# Designing a minibinder for a bacterial FHA domain

How can a helical protein grip a surface of strands and loops? Exposed backbone groups give up water only reluctantly unless offered new hydrogen bonds, while neighboring nonpolar side chains need closely fitting cover. That is the problem posed by this bacterial FHA domain-containing protein.

Target sequence: MVMSLRVGHRRYVLAYGLNTIGRDPEPTVCLNDSSVSRAHARITIKDGQATVEDLQSKNGTTVQNQPIDGPTVLADGDEIEFGHVKSWFIIEASDDPPTTTHL

Starting binder, 94 residues: QTLKERLGKLEEAAQEDRNEYVLLANKLQYDLMKKFDGDEKKIREAYLKAAEEIVKKKGYKDPELVLKAFERRFEDMIKAGGFKPSFFPGFYNQ

Backbone model:
């Protein structure tokens, strides 16, 4: 099972545990848009689920067009907006989690 | 090609490298959790050793940065609550 964010044509695979979303060069997901705060939001993957929370961003975070003010559980296909940047939370079934390596 | 097109291609290549090592880290954490039944010390030792080997083999553009990213992913998992079967998507108590 692979969880990701889709932003336009780009796909950001999410790590187990904490994923920081922001404009800063070092967040787990770097969104280069002036409406996105440097440390804007966090998606946590644990307990078989994903939750998003806003990190007191300047322009806020929405899920399915509703502003969030605390940890919010994500469902497959949910639209998440970080400032003015639209994204979609995607869950993909996989028989073998790493499918692109031949170590 | 224009400067904008060249920069876009470079960003896409970096994006694919990021997605690859995140997928590898996720699988490694999952496999080691199963192997060591949540023993964090054993998992950490095996994970860091495997991460070093992956970085040596894959030929990443910046191998030190990728190794630090593997370490960051492990610490982020610990901060989220550590290694339990129920913490992994699609993995439940046996």
């Amino acid at each position: 099972m692979v969880m990701s964010l889709r932003v336009g044509h780009r796909r950001y695979v999410l790590a187990y545990g904490l994923n920081t979303i922001g404009r800063d060069p070092e967040p787990t997901v770097c969104l280069n848009d002036s409406s996105v705060s440097r440390a804007h939001a966090r998606i946590t993957i644990k307990d078989g689920q994903a939750t998003v929370e806003d990190l007191q961003s300047k322009n806020g975070t929405t899920v399915q067009n509703q502003p969030i003010d605390g940890p919010t559980v994500l469902a497959d296909g949910d639209e998440i907006e970080f400032g003015h940047v639209k994204s979609w939370f995607i869950i993909e079934a996989s028989d073998d989690p790493p499918t692109t390596t031949h170590l | 090609q224009t400067l904008k097109e060249r920069l876009g291609k470079l960003e896409e290549a970096a994006q694919e490298d990021r997605n690859e090592y995140v997928l590898l880290a996720n699988k490694l954490q999952y496999d080691l959790m199963k192997k060591f039944d949540g023993d964090e010390k054993k998992i950490r030792e095996a994970y860091l050793k495997a991460a070093e080997e992956i970085v040596k083999k894959k030929g990443y553009k910046d191998p030190e940065l990728v190794l630090k990213a593997f370490e960051r992913r492990f610490e982020d998992m610990i901060k989220a609550g550590g290694f339990k079967p129920s913490f992994f998507p699609g993995f439940y108590n046996q």

The structures here are models, so every effect on binding is a prediction rather than a measurement.

The binder initially lays helix 1 along target residues Arg10 to Tyr16, helix 3 against target Tyr16 to Leu18, and its C-terminal loop near target Tyr16 and Asp47. All mutations are in the binder. Each mutant is built from and compared with the reference, the best design so far.

## The edges of the interface

What happens on changing glycine 8 to proline, glutamate 11 to threonine and arginine 18 to histidine, all in helix 1?

Prediction: Affinity falls. Thr11 loses the salt bridge to target Arg10. His18 still touches target Tyr12 and Thr28 but drops arginine's hydrogen bonds to the Val13 and Thr28 backbone. The binder shifts, and Pro8, though not in contact, may also strain the helix.

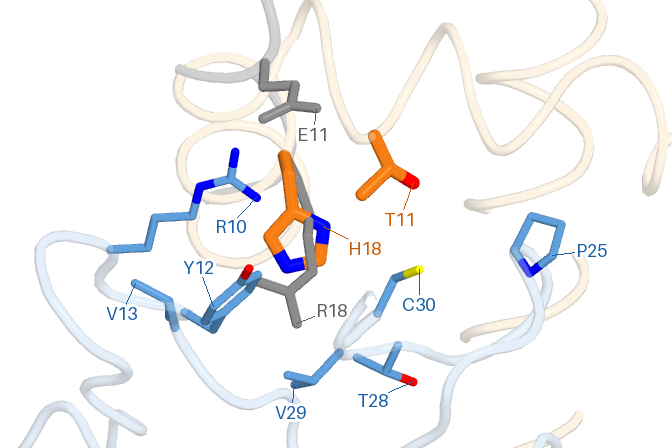
Arginine 18 to histidine and glutamate 11 to threonine near target Arg10, Tyr12 and Thr28, with old side chains gray, new ones orange and target residues blue. Here and below, any dashes link polar atoms that lie close in one sampled model; the text goes by what most predictions agree on, which may be fewer bonds.

How does the binder fare with lysine 57 to glutamate, leucine 65 to alanine and aspartate 76 to asparagine?

Prediction: It is a poorer predicted binder. Only Asp76, in helix 3, touched the target, and Asn76 gives up that contact with Leu18. The binder moves, separating its Glu11 and Gln15 from target Arg10 to Tyr12. The contacts do not reveal which mutation moves it.

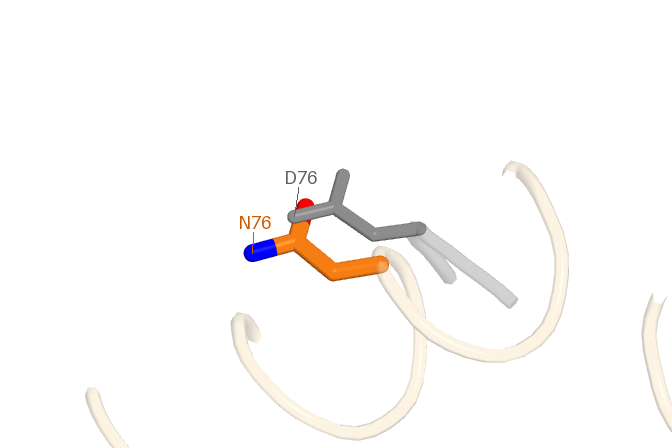
Aspartate 76 to asparagine, with the old binder laid onto the new pose.

What follows from leucine 23 to methionine, glutamine 29 to phenylalanine and phenylalanine 87 to arginine?

Prediction: A loss in binding. In helix 1, Met23 keeps target Val13 but releases Val2, and Phe29 loses a marginal contact with target Tyr16. In the loop, Arg87 leaves target Asp47 despite their opposite charges. Helix 1 sheds backbone hydrogen bonds as the binder repositions.

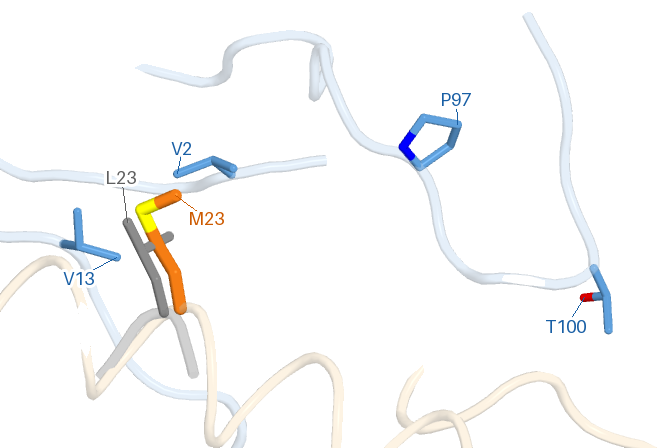
Leucine 23 to methionine beside target Val2 and Val13.

What about aspartate 37 to asparagine, leucine 65 to serine and proline 89 to lysine?

Prediction: A gain, making this mutant the reference. Positions 37 and 65 make no lasting contact. Pro89 lay against target Tyr16, whereas Lys89 only grazes Asp47 and Gly48. However, binder Phe87 now reaches target Tyr16 and bonds through its backbone to Asp47, and binder Phe91 meets target Met1. Removing proline may let the loop settle better, outweighing the contacts that binder Arg18 loses.

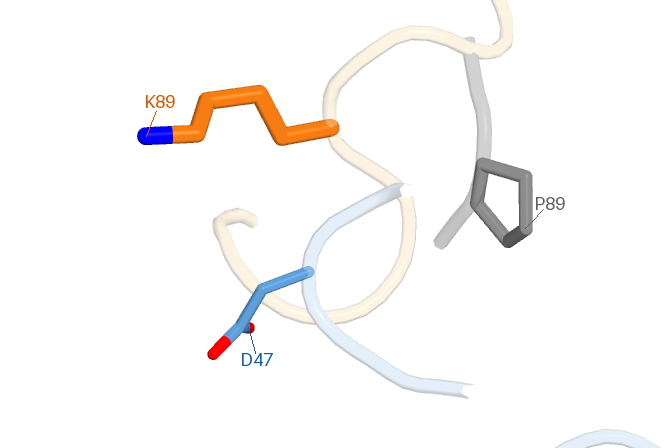
Proline 89 to lysine near target Asp47, with the old binder laid onto the new pose.

## Helix 1 and the target backbone

What is the effect of asparagine 26 to tryptophan with phenylalanine 88 to methionine?

Prediction: A large loss, with no reliable bound structure. Asn26 hydrogen-bonded to the backbone of target Leu14 and Tyr16, a job that bulky tryptophan is unlikely to reproduce. Loop residue Phe88 rested on target Tyr16, so its replacement may contribute.

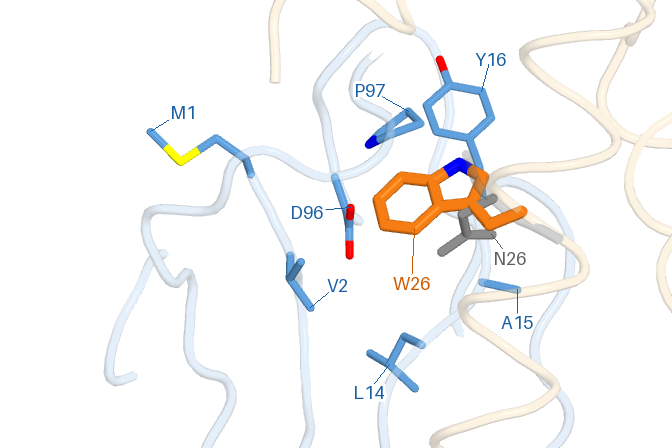
Asparagine 26 to tryptophan beside target Leu14, Ala15 and Tyr16.

How do arginine 18 to methionine, asparagine 26 to proline and aspartate 76 to glutamate affect binding?

Prediction: Affinity falls steeply, and the binder's placement becomes uncertain. Arg18 has no stable contact in this reference, while Asp76 touches target Leu18. Position 26 is again the likeliest cause, since proline removes the hydrogen-bonding amide and tends to kink helices.

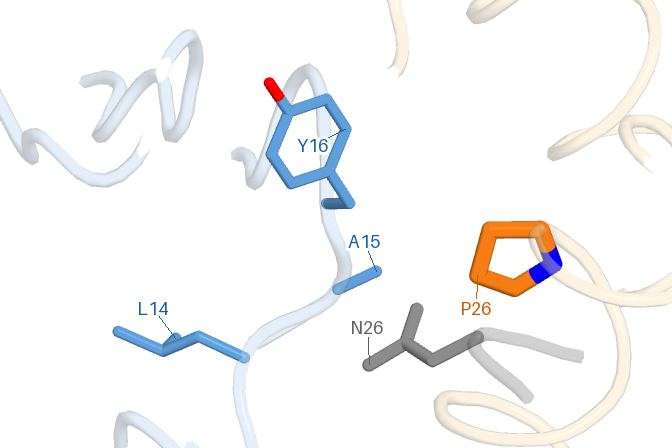
Asparagine 26 to proline beside target Leu14, Ala15 and Tyr16.

What do asparagine 19 to arginine and leucine 23 to tryptophan do?

Prediction: They sharply diminish binding, leaving no dependable model of the complex. Asn19 bonded to the backbone of target Arg11 and Val13, and Leu23 covered target Val2 and Val13. Both replacements are much larger and may hold the helix away from the strand.

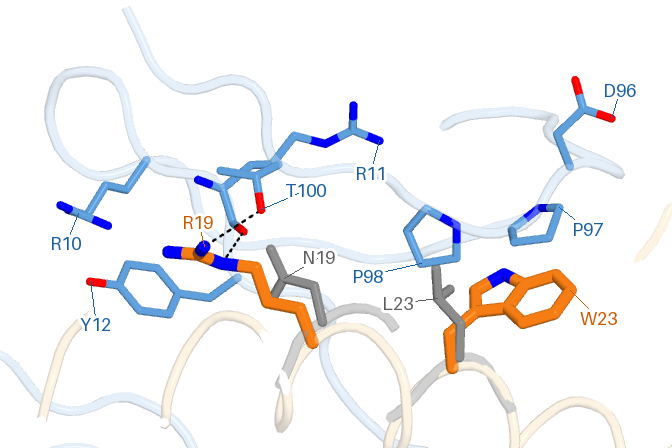
Asparagine 19 to arginine and leucine 23 to tryptophan near target Arg10, Arg11 and Tyr12.

And asparagine 19 to lysine with phenylalanine 91 to serine?

Prediction: This is a far poorer predicted binder, without a well-defined position. Lysine can donate hydrogen bonds but, unlike asparagine's amide, cannot accept them. Serine also removes the loop ring that lay against target Met1 and Tyr16. Either change could be responsible.

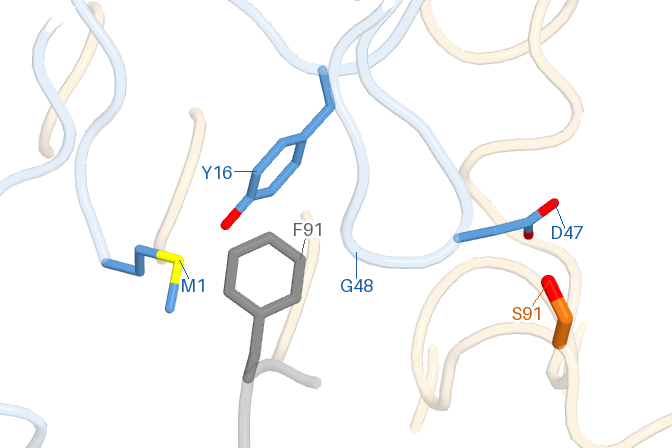
Phenylalanine 91 to serine near target Met1 and Tyr16, with the mutant laid onto the earlier pose.

## Helix 3 and the nonpolar contacts

What comes of methionine 77 to leucine and alanine 80 to glutamate in helix 3?

Prediction: Affinity drops. Leu77 preserves the contact with target Tyr16. Glu80 reaches target Thr44 and trades a backbone hydrogen bond to Lys46 for a salt bridge. Yet binder Lys79 leaves target Leu18, and binder Phe91 leaves target Met1. An exposed salt bridge may not repay that lost packing.

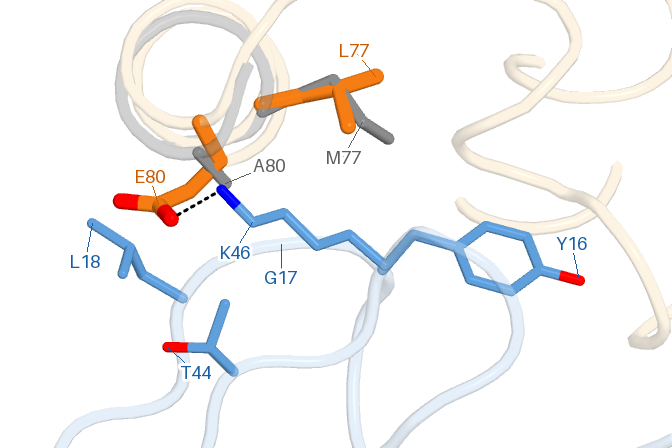
Alanine 80 to glutamate and methionine 77 to leucine near target Tyr16, Leu18 and Lys46.

Where do valine 22 to alanine, leucine 23 to tyrosine and arginine 72 to histidine lead?

Prediction: To a loss. Ala22 keeps target Val13 but no longer reaches Ala15, and Tyr23 keeps target Val2 but leaves Val13. His72 loses touch with target Glu26, and binder Arg73 loses its bond to the target Leu18 backbone. Thinner nonpolar coverage is a plausible cause.

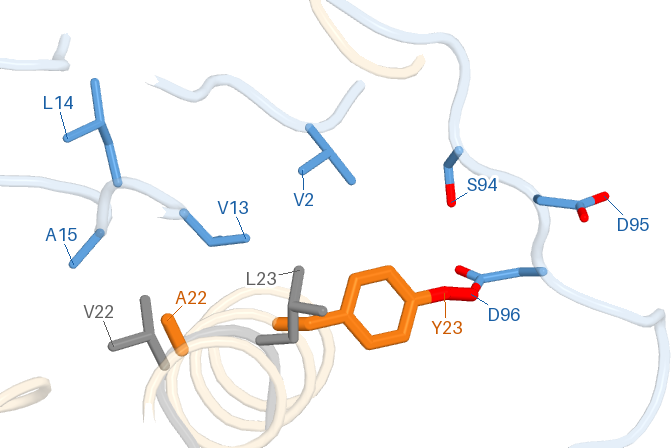
Leucine 23 to tyrosine and valine 22 to alanine beside target Val2, Val13 and Ala15.

How does the binder respond to arginine 73 to methionine and lysine 79 to glutamate?

Prediction: The pair boosts binding and is carried into the reference. Met73 stays on target Ala15, giving up arginine's hydrogen bond to the Leu18 backbone, while Glu79 touches target Leu18 as lysine did. Methionine may cover the small nonpolar patch without the cost of burying a charge. Binder Arg18 also bonds to the target Thr28 backbone again, and binder Lys27 meets target Pro98.

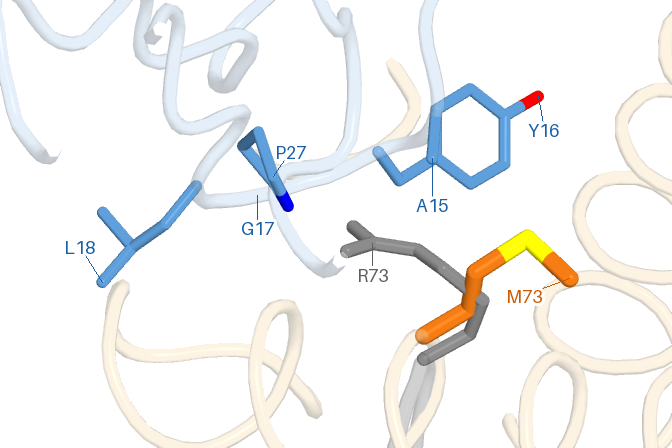
Arginine 73 to methionine near target Ala15 and Leu18.

## The C-terminal loop and helix 1

What results from arginine 18 to leucine and phenylalanine 88 to asparagine?

Prediction: Binding weakens. Leucine cannot make arginine's hydrogen bonds to the backbone of target Val13 and Thr28, and Asn88 leaves target Tyr16. The binder shifts, and its loop loses backbone bonds to target Asp47 and Met1.

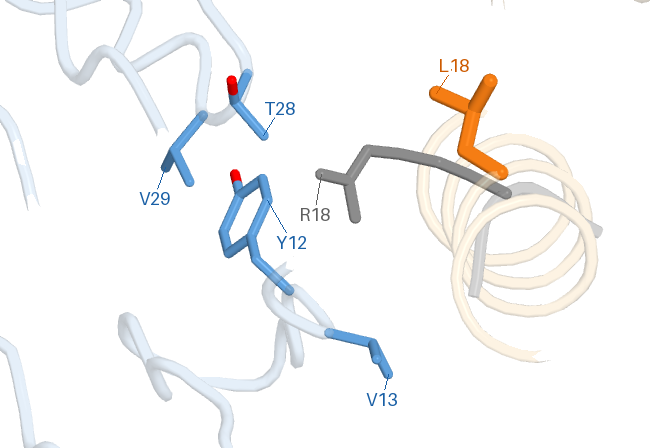
Arginine 18 to leucine near target Tyr12, Val13 and Thr28.

What happens with glutamate 12 to methionine and tyrosine 92 to phenylalanine?

Prediction: Affinity falls greatly, and no trustworthy complex emerges. Glu12 had no lasting contact, whereas Tyr92 both packed against and hydrogen-bonded to target Tyr16. Phenylalanine retains the ring, which suggests that the hydroxyl matters, although Met12 could affect the helix.

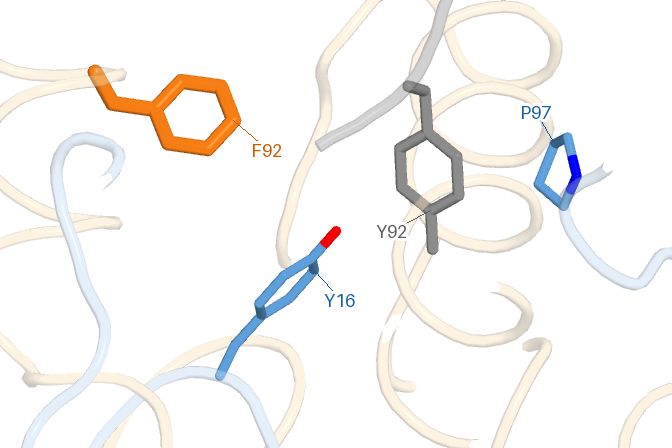
Tyrosine 92 to phenylalanine near target Tyr16 and Pro97, with the mutant laid onto the earlier pose.

What about lysine 27 to tryptophan, alanine 80 to phenylalanine and phenylalanine 87 to histidine?

Prediction: A poorer predicted binder. Trp27 spreads over the target's tail, from Pro97 to Thr99, but Phe80 gains target Thr44 at the expense of Gly17 and the backbone bond to Lys46. His87 keeps only target Lys46, losing Tyr16 and the hydrogen bonds to Asp47. Extra tail contact apparently cannot compensate.

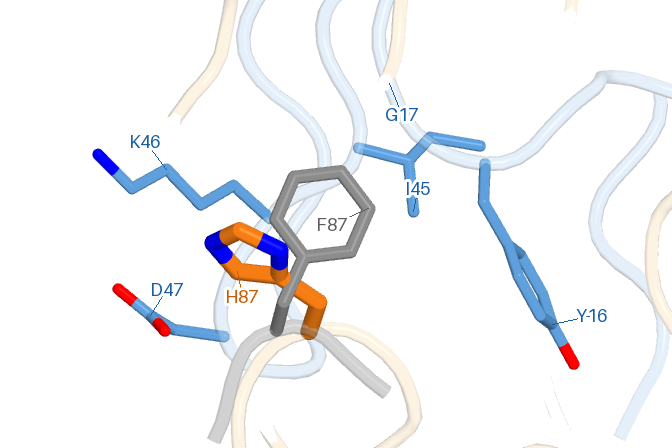
Phenylalanine 87 to histidine near target Tyr16, Lys46 and Asp47.

How do valine 22 to leucine and tyrosine 92 to valine turn out?

Prediction: A severe loss, with the binding arrangement unresolved. Val92 has neither ring nor hydroxyl to offer target Tyr16. Leucine may also crowd the space that Val22 filled over target Val13 and Ala15.

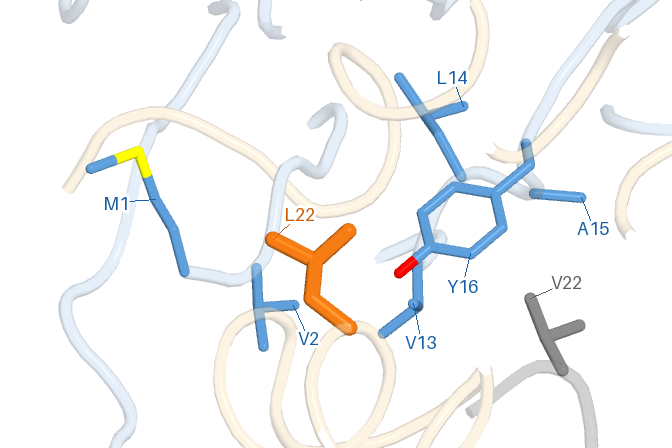
Valine 22 to leucine near target Val13 and Ala15, with the mutant laid onto the earlier pose.

## In and around the binding face

What follows from glutamate 20 to aspartate, isoleucine 78 to valine and phenylalanine 83 to proline?

Prediction: Affinity rises, and this mutant becomes the reference. None of these positions holds a target contact before or after. In the loop, Phe91 gains target Lys46 but loses Met3, and Ser86 loses its bond to target Asp47. Pro83 might stiffen the loop, but the contacts do not explain the gain.

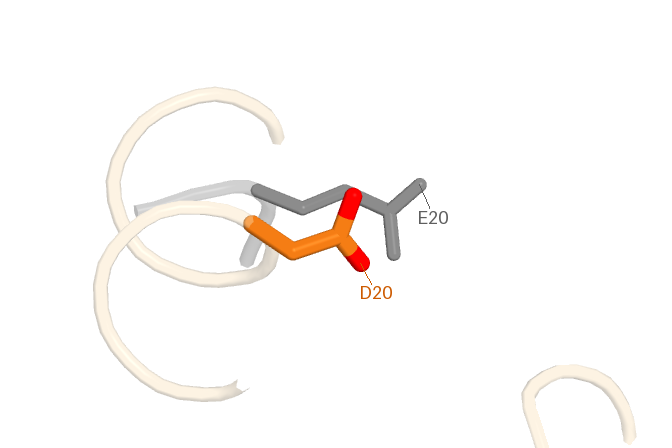
Glutamate 20 to aspartate, with no target residue close enough to draw.

What is the effect of leucine 23 to isoleucine, lysine 27 to arginine and phenylalanine 88 to tyrosine?

Prediction: Essentially no change, so the reference stays. Ile23 keeps target Val13 but not Val2, position 27 has no stable contact either way, and Tyr88 rests on target Tyr16 as phenylalanine did. Binder Met77 leaves that tyrosine, perhaps offset by binder Ala80 and Phe91 gaining target Lys46 and Met3, respectively.

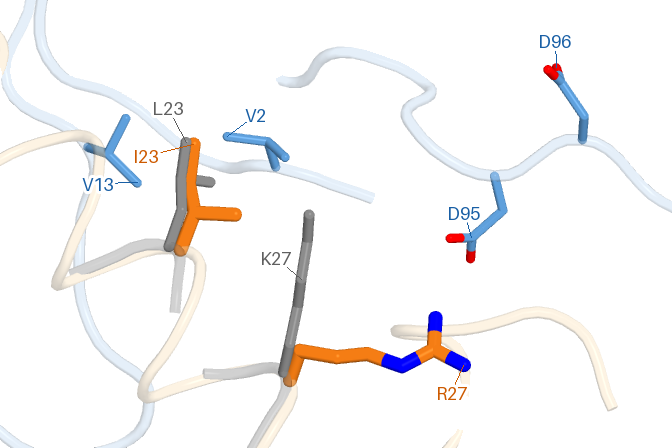
Leucine 23 to isoleucine and lysine 27 to arginine near target Val2, Val13 and Asp95.

## What this target wants

The best design is the mutant that introduced Asp20, Val78 and Pro83, and it also carries Asn37, Ser65, Lys89, Met73 and Glu79. It is a far better predicted binder than the start, with a confidently modeled interface.

Final sequence: QTLKERLGKLEEAAQEDRNDYVLLANKLQYDLMKKFNGDEKKIREAYLKAAEEIVKKKGYKDPESVLKAFERMFEDMVEAGGPKPSFFKGFYNQ

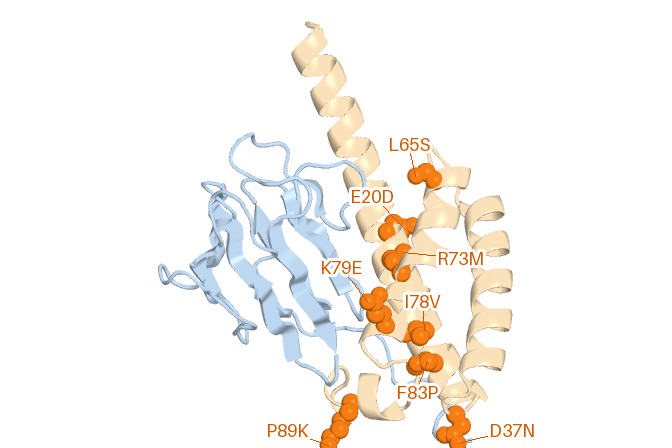
The final complex, with the target pale blue, the binder pale orange and side chains that differ from the start as orange spheres.

Because mutations come in groups, individual preferences are inferred. On helix 1, the predictions favor compact amides at Asn19 and Asn26 to bond with the target backbone between Arg11 and Tyr16, supported by Gln15, Arg18 and the salt bridge from Glu11 to target Arg10. Valine at 22 and leucine or isoleucine at 23 suit target Val13. On helix 3, they favor methionine at 73 and 77, over target Ala15 and Tyr16, and a small alanine at 80 beside target Gly17 and Leu18.

In the binder's loop, they favor aromatic rings at 87, 88 and 91 around target Tyr16, plus tyrosine at 92 to hydrogen-bond to it. Avoid replacing the two helix 1 asparagines, enlarging position 80, putting aromatics at 23, or exchanging the loop's rings for polar side chains.